Client: A histidine on a loop of the target lies against an arginine and two tyrosines of my starting nanobody. The target is bacterial 2-succinyl-6-hydroxy-2,4-cyclohexadiene-1-carboxylate synthase.

Target sequence: MVIDEGGAGVPILLLHGLMGSARTWDGQVEWLRAFGRVFTFDAAGHGRAALPELSTEAFVADLAAATARIGEPMVVIGHSMGGLHGWMFAAAYPERVRALVVEDMAPDFRGRTAQDWARMIEAWPQPFPDADAVLNFFGPVAGRYFLRAFTHGPDGYRLHGAVTTFRDISEEWGTRDFWAQWDAVRVPALLIEGEHTITPAGQMRRMAERPGTRHVVVPDAGHLVHDDQPAAYRAEVSRFLTEVLA

Starting nanobody: QVQLVESGGGLVQAGGSLRLSCAASGRTSRLNSMGWFRQAPGKEREFVAAIYVYSGITYYADSVKGRFTISRDNAKNTVYLQMNSLKPEDTAVYYCAASRSPFLFSDPEGWYYWGQGTQVTVSS

Modelled complex:
Amino acid sequence: MVIDEGGAGVPILLLHGLMGSARTWDGQVEWLRAFGRVFTFDAAGHGRAALPELSTEAFVADLAAATARIGEPMVVIGHSMGGLHGWMFAAAYPERVRALVVEDMAPDFRGRTAQDWARMIEAWPQPFPDADAVLNFFGPVAGRYFLRAFTHGPDGYRLHGAVTTFRDISEEWGTRDFWAQWDAVRVPALLIEGEHTITPAGQMRRMAERPGTRHVVVPDAGHLVHDDQPAAYRAEVSRFLTEVLA
Amino acid sequence: QVQLVESGGGLVQAGGSLRLSCAASGRTSRLNSMGWFRQAPGKEREFVAAIYVYSGITYYADSVKGRFTISRDNAKNTVYLQMNSLKPEDTAVYYCAASRSPFLFSDPEGWYYWGQGTQVTVSS
Repeated sequence: MVIDEGGAGVPILLLHGLMGSARTWDGQVEWLRAFGRVFTFDAAGHGRAALPELSTEAFVADLAAATARIGEPMVVIGHSMGGLHGWMFAAAYPERVRALVVEDMAPDFRGRTAQDWARMIEAWPQPFPDADAVLNFFGPVAGRYFLRAFTHGPDGYRLHGAVTTFRDISEEWGTRDFWAQWDAVRVPALLIEGEHTITPAGQMRRMAERPGTRHVVVPDAGHLVHDDQPAAYRAEVSRFLTEVLA
Repeated sequence: QVQLVESGGGLVQAGGSLRLSCAASGRTSRLNSMGWFRQAPGKEREFVAAIYVYSGITYYADSVKGRFTISRDNAKNTVYLQMNSLKPEDTAVYYCAASRSPFLFSDPEGWYYWGQGTQVTVSS
């Protein structure tokens, strides 16, 4: 579901990561309005029905349909899964994208298994009875992230999608790579890598070999870069947007 | 930076016990989890156990469940692995690892900080 977050001018589309939501961008929306009209998007299976097919192409087709009414080329900013969806979208619909930001995502996760952490997630003490329980379980950064993403029902906070859906999405990433699609992107791109990235070593640096790509490594940031180091994230994205929207 | 230092490895007879320690120092406040991996000669590094640093909730590989216990001393930033009922198959270099991710990967590349390892040898 596409949400109009306000602002005016160039459309800016924000794509969340696996197990995230449109709300995981809440800390970034206000300052992004200085650059354009901001839209957020809830991916299928994230607070809404999953797709019958969980391929990356199916998610990109859903995104393309959901944003069809945005009648001008967009700046696309994606975190993790949303970064992958962003570059896949830019490759498949080049006329729909004018610039791309990818936060902490890489094209080849083969050799990684989702089965172990699906079992770990199923064992999380859900529902978490209140916001403090979430913060105490995950810590202040990841806890705020999940508070924004989780469903808040009458008995507390819980995952806003099925663990099996999240597992199956990430398992597809383990069966293939997305290098060809990255190489096909024709627009300027900014790659933001956390110093403590979970992405496979060296891949984001290699992605930067594509012409028109800038790559930055944000010190003292993990996978949740815009949550770990919001000031540094804002500075780098603002610099990029100033250049590409000039 | 985070530095991890393991200790407690050694030679033990099958059926015996060892307790490994991993002291974390440096900027440890951002860590979400700590854990143990092991690597036998000629084998891939494999997951053993992990603990969420904020909640204390633990996870184990199936091969060690019921025999190994991971725990954490909050005051000392130290994680322990109590290894009971040891088998020759447990012989390996044991590595302490730490992560800033809320997800616990069995894959070693999901973990950013590593110790130097400590040898555990279990004789027949």

Consultant: That is the target's His196, met by Arg100, Tyr112 and Tyr113 of the binder's CDR3 loop. Numbering runs sequentially along each chain, without an antibody scheme. Every structure and outcome here is a computed prediction, and none has been confirmed by experiment.

Client: What happens with lysine in place of Ser55 and aspartate in place of Tyr113 in the binder?

Consultant: The modelled interface deteriorates, so the starting design stays. In CDR2, lysine rests against the target's Phe137 as serine does, but Asp113 gives up the tyrosine's hydrogen bond and packing with the target's His196. Either mutation could be responsible.

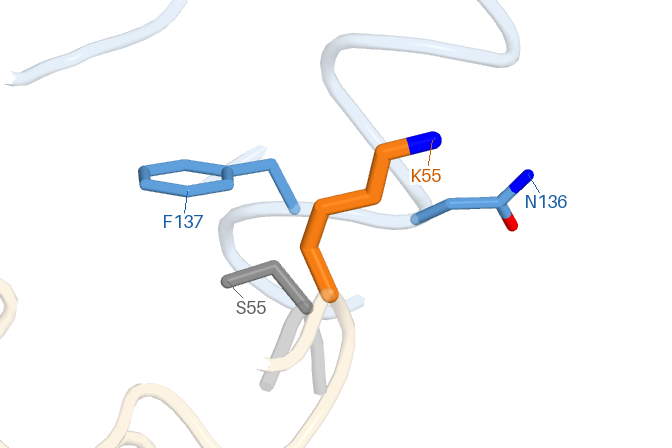
Lysine in place of Ser55 near the target's Asn136 and Phe137, with the old side chain gray, the new one orange and target residues blue. Throughout, dashed lines are the polar contacts of just the one model drawn; only those that persist from model to model count as bonds in the text.

Client: And tryptophan in place of Arg30, with histidine in place of Tyr113?

Consultant: The modelled interface holds level, and neither is kept. In CDR1, a salt bridge to the target's Asp228 dwindles to a graze, and His113 hardly reaches the target's His196. The binder's Tyr112 gains a hydrogen bond to the target backbone at Thr197, which may compensate.

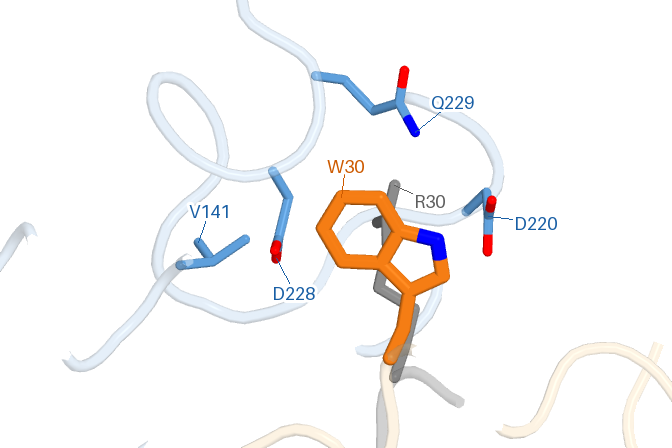
Tryptophan in place of Arg30, with the target's Asp220, Asp228 and Gln229.

Client: How about glutamine in place of Pro102 and lysine in place of Tyr113?

Consultant: This candidate leaves the modelled interface about the same and is set aside. Proline in CDR3 nestles against the target's Phe138, Ala142 and Phe146, whereas glutamine only brushes Met120 and Ala142. Lys113 has no stable partner, and the binder's Asn32 and Tyr52 lose hydrogen bonds. The contacts don't explain why these losses are tolerated.

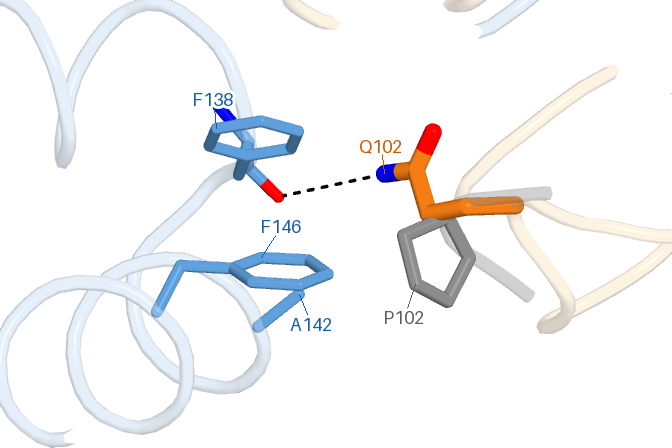
Glutamine in place of Pro102, beside the target's Phe138, Ala142 and Phe146.

Client: What about aspartate in place of Gly110 and valine in place of Tyr112?

Consultant: The modelled interface deteriorates, and both are dropped. Asp110 forms a salt bridge with the target's Arg112, but the binder's Asp107 loses its own, suggesting that the acids compete. Valine still touches the target's His196, though it offers less surface than a ring.

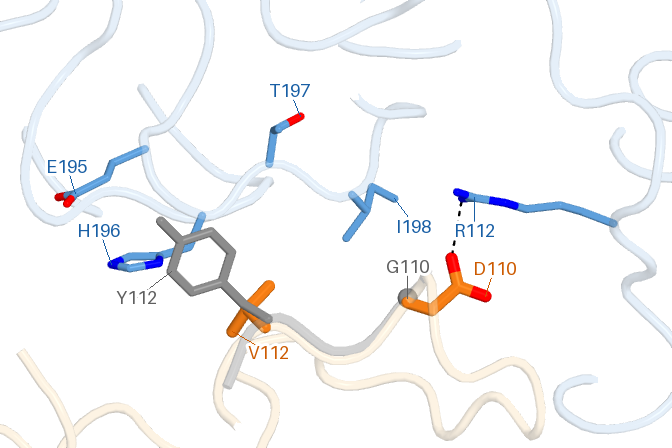
Valine in place of Tyr112 and aspartate in place of Gly110, near the target's Arg112, His196 and Ile198.

Client: Suppose we have isoleucine in place of Arg27 and histidine in place of Tyr52?

Consultant: Against the starting design, which stays, the modelled interface deteriorates. Position 27 in CDR1 loses its salt bridge to the target's Asp220. In CDR2, His52 still leans on the target's Phe137 but lacks the tyrosine's hydrogen bond to Trp124. This candidate cannot separate the two effects.

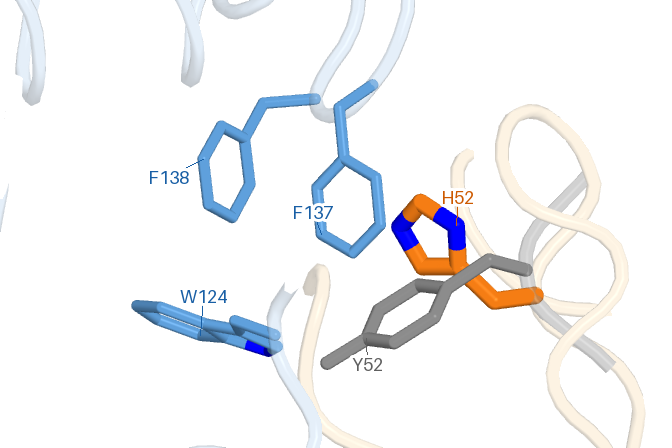
Histidine in place of Tyr52, with the target's Trp124, Phe137 and Phe138.

Client: What does isoleucine in place of Pro102 do alone?

Consultant: It improves the modelled interface, giving the best design so far. Of proline's three target partners, isoleucine retains only Phe146. Elsewhere, the binder's Glu109 gains a hydrogen bond to the target backbone at Ala201, while its Tyr52 leaves the target's Trp124 and Phe137 for Met120. Since the glutamine candidate brings no gain, a hydrophobic replacement may let the loop settle more favorably.

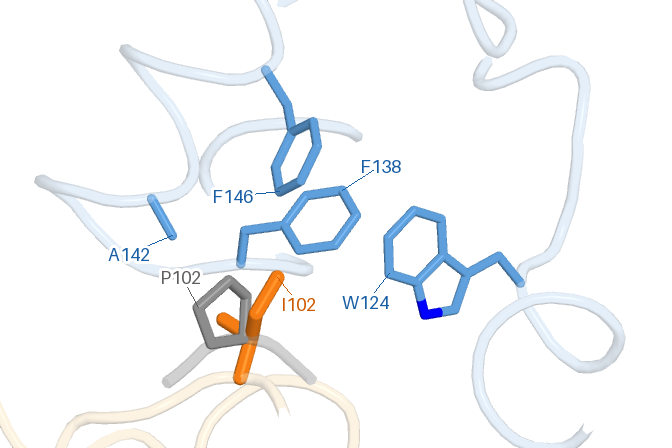
Isoleucine in place of Pro102, among the target's Trp124, Phe138, Ala142 and Phe146.

Client: On that design, what of asparagine in place of Ser101 and valine in place of Gly110?

Consultant: The modelled interface improves, and both carry forward. Ser101 only skims the target's Ile198 and Gly110 has no lasting contact, but both replacements press against that isoleucine, as does the binder's Leu104. Asn101 also hydrogen bonds to the target backbone at His196. Covering an exposed hydrophobic side chain plausibly helps, though the credit belongs to the pair.

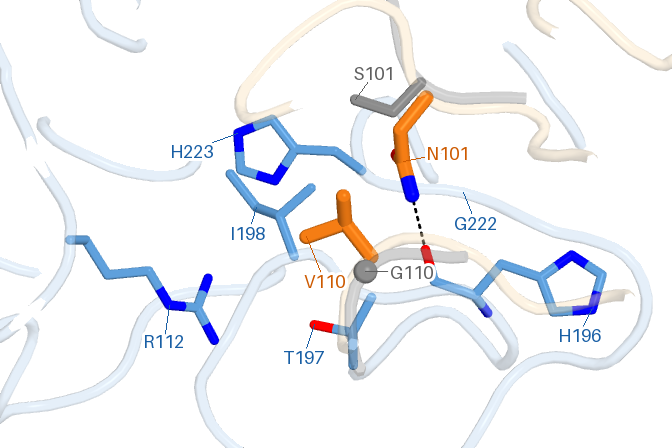
Asparagine in place of Ser101 and valine in place of Gly110, near the target's His196, Thr197 and Ile198.

Client: And glutamate in place of Ser55?

Consultant: With that mutation the modelled interface deteriorates, so serine stays. Contact shifts from the target's Phe137 to Asn136, and the binder's Lys65 comes near the target's similarly charged Arg119. Given the earlier lysine candidate, I infer that a long side chain of either charge fits poorly here.

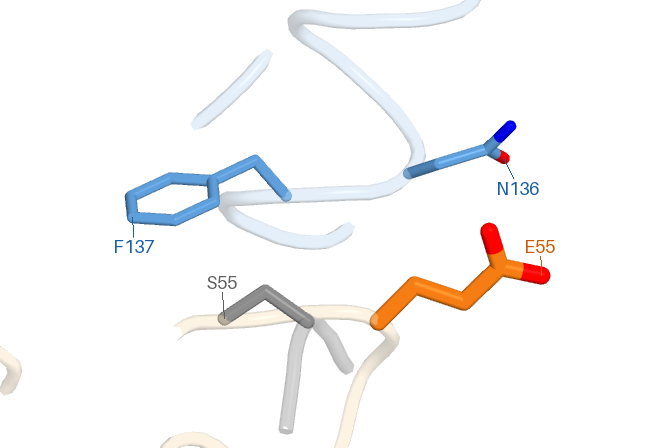
Glutamate in place of Ser55, beside the target's Asn136 and Phe137.

Client: What about tyrosine in place of Trp111 with tryptophan in place of Tyr113?

Consultant: Together they improve the modelled interface, making this the best design so far. Neither residue at 111 makes a steady contact with the target. Trp113 lies against the target's His196 as tyrosine does, and the binder's Arg100 gains contact with the target's Gly222. A broader ring may cover the histidine better, but an indirect effect from 111 is also possible.

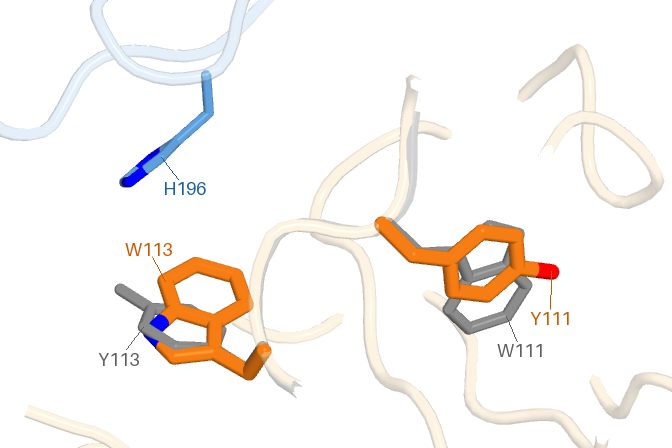
Tryptophan in place of Tyr113 and tyrosine in place of Trp111, with the target's His196.

Client: How does asparagine in place of Tyr54 fare?

Consultant: The modelled interface is essentially unchanged, and tyrosine remains. Its ring spans the target's Phe138, Gly139 and Pro140, while asparagine reaches only Phe138. The backbone hydrogen bond between the binder's Ser55 and the target's Phe137 also disappears, so these particular contacts seem dispensable.

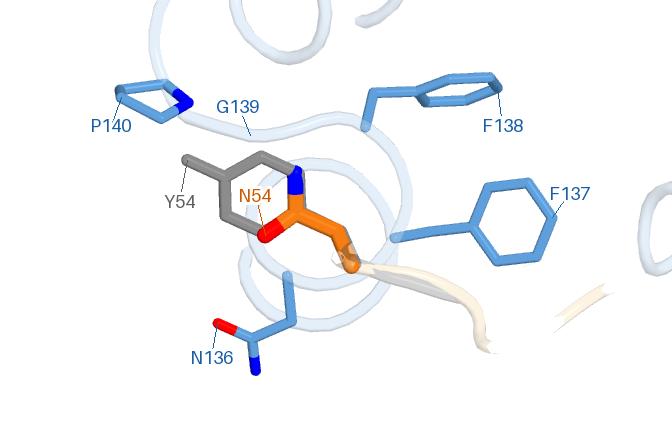
Asparagine in place of Tyr54, along the target's Asn136 to Pro140.

Client: And tyrosine in place of Asn32, with arginine in place of Tyr52?

Consultant: There is no real change in the modelled interface, so neither is adopted. Where Asn32 grazes the target's Phe138, tyrosine rests on Ala142 and hydrogen bonds to its backbone. Arg52 just reaches the target's Met120, replacing a tyrosine that by now has no stable partner. Meanwhile the binder's Val110 leaves the target's Ile198, perhaps cancelling the gains.

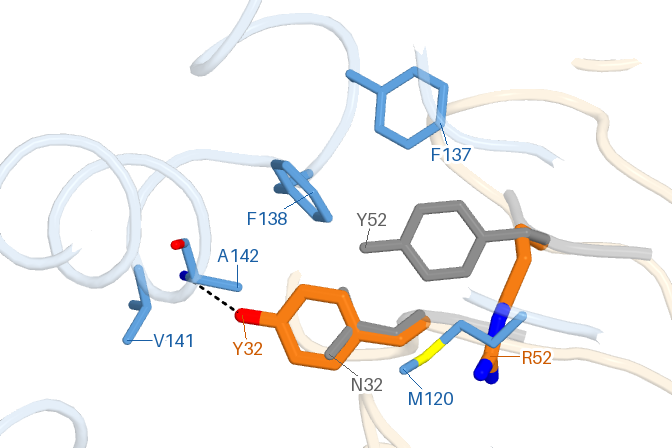
Tyrosine in place of Asn32 and arginine in place of Tyr52, near the target's Met120, Phe138 and Ala142.

Client: What comes of asparagine in place of Arg27?

Consultant: The modelled interface holds steady, and arginine is retained. The salt bridge to the target's Asp220 vanishes without evident cost, possibly because the binder's Arg30 and Arg100 also pair with that aspartate. This hints that the lost bridge alone doesn't explain the Ile27 candidate, although the surrounding design differs.

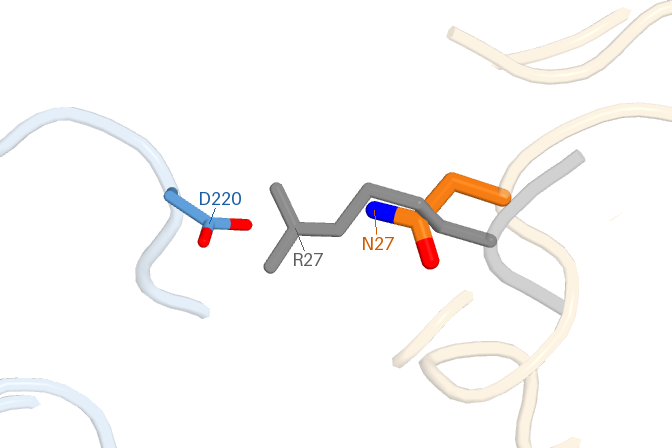
Asparagine in place of Arg27, with the target's Asp220.

Client: How about tyrosine in place of Arg30 and tryptophan in place of Tyr112?

Consultant: They leave the modelled interface much as it is and are not carried forward. Tyr30 trades a salt bridge with the target's Asp220 for glancing contact. Trp112 preserves the packing against the target's His196 and the hydrogen bond to the Thr197 backbone, and also leans on Thr197. The binder's Glu109 loses its bond to the target's Ala201, so gains and losses may balance.

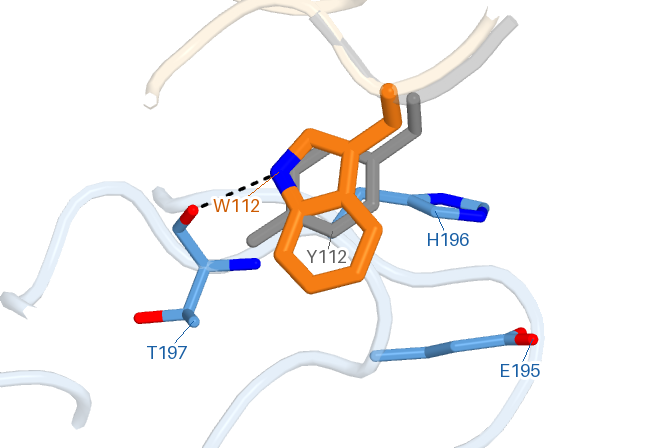
Tryptophan in place of Tyr112, beside the target's Glu195, His196 and Thr197.

Client: And valine in place of Phe103?

Consultant: The modelled interface stays about level, so phenylalanine remains. Both side chains sit against the target's Trp117 and Met120, and valine also reaches Ile198. A smaller hydrophobic residue appears sufficient at this CDR3 position.

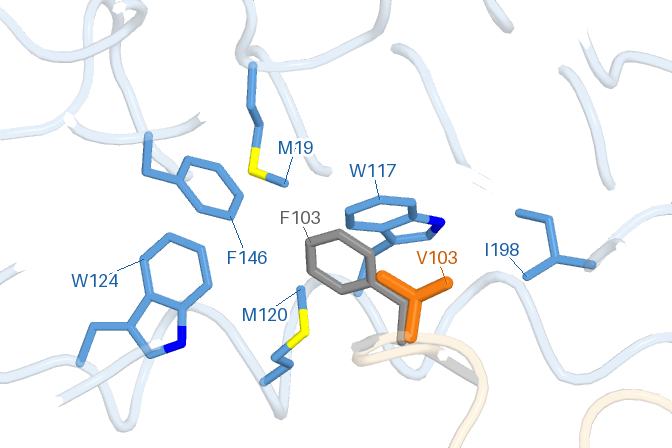
Valine in place of Phe103, among the target's Trp117, Met120 and Ile198.

Client: Which design is best overall?

Consultant: The one combining Asn101, Ile102, Val110, Tyr111 and Trp113, all in CDR3. Its modelled interface improves greatly over the start, and the prediction is confident.

Final sequence: QVQLVESGGGLVQAGGSLRLSCAASGRTSRLNSMGWFRQAPGKEREFVAAIYVYSGITYYADSVKGRFTISRDNAKNTVYLQMNSLKPEDTAVYYCAASRNIFLFSDPEVYYWWGQGTQVTVSS

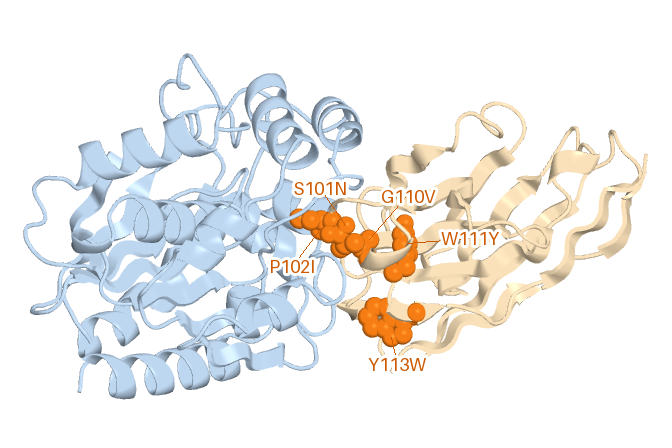
The whole final complex, with the target pale blue, the binder pale orange and side chains that differ from the start as orange spheres.

Client: So what does this target want from a binder?

Consultant: The predictions favor a CDR3 that covers the target's His196 and Ile198, with aromatic rings at binder positions 112 and 113 against the histidine, and Asn101, Leu104 and Val110 around the isoleucine. They favor isoleucine at 102, the only gain traced to a single mutation, and accept either phenylalanine or valine at 103 against the target's Trp117 and Met120. Complementary charges flank this patch: the binder's Arg100 pairs with the target's Asp220 and Asp228, and the binder's Asp107 and Glu109 with the target's Arg112, although no candidate varies those three binder residues.

At 55, the predictions favor keeping the small serine against the target's Phe137 and avoiding long charged side chains. They also disfavor aspartate at 110 combined with valine at 112, and isoleucine at 27 combined with histidine at 52, while the ring at 54 and the individual CDR1 salt bridges look replaceable.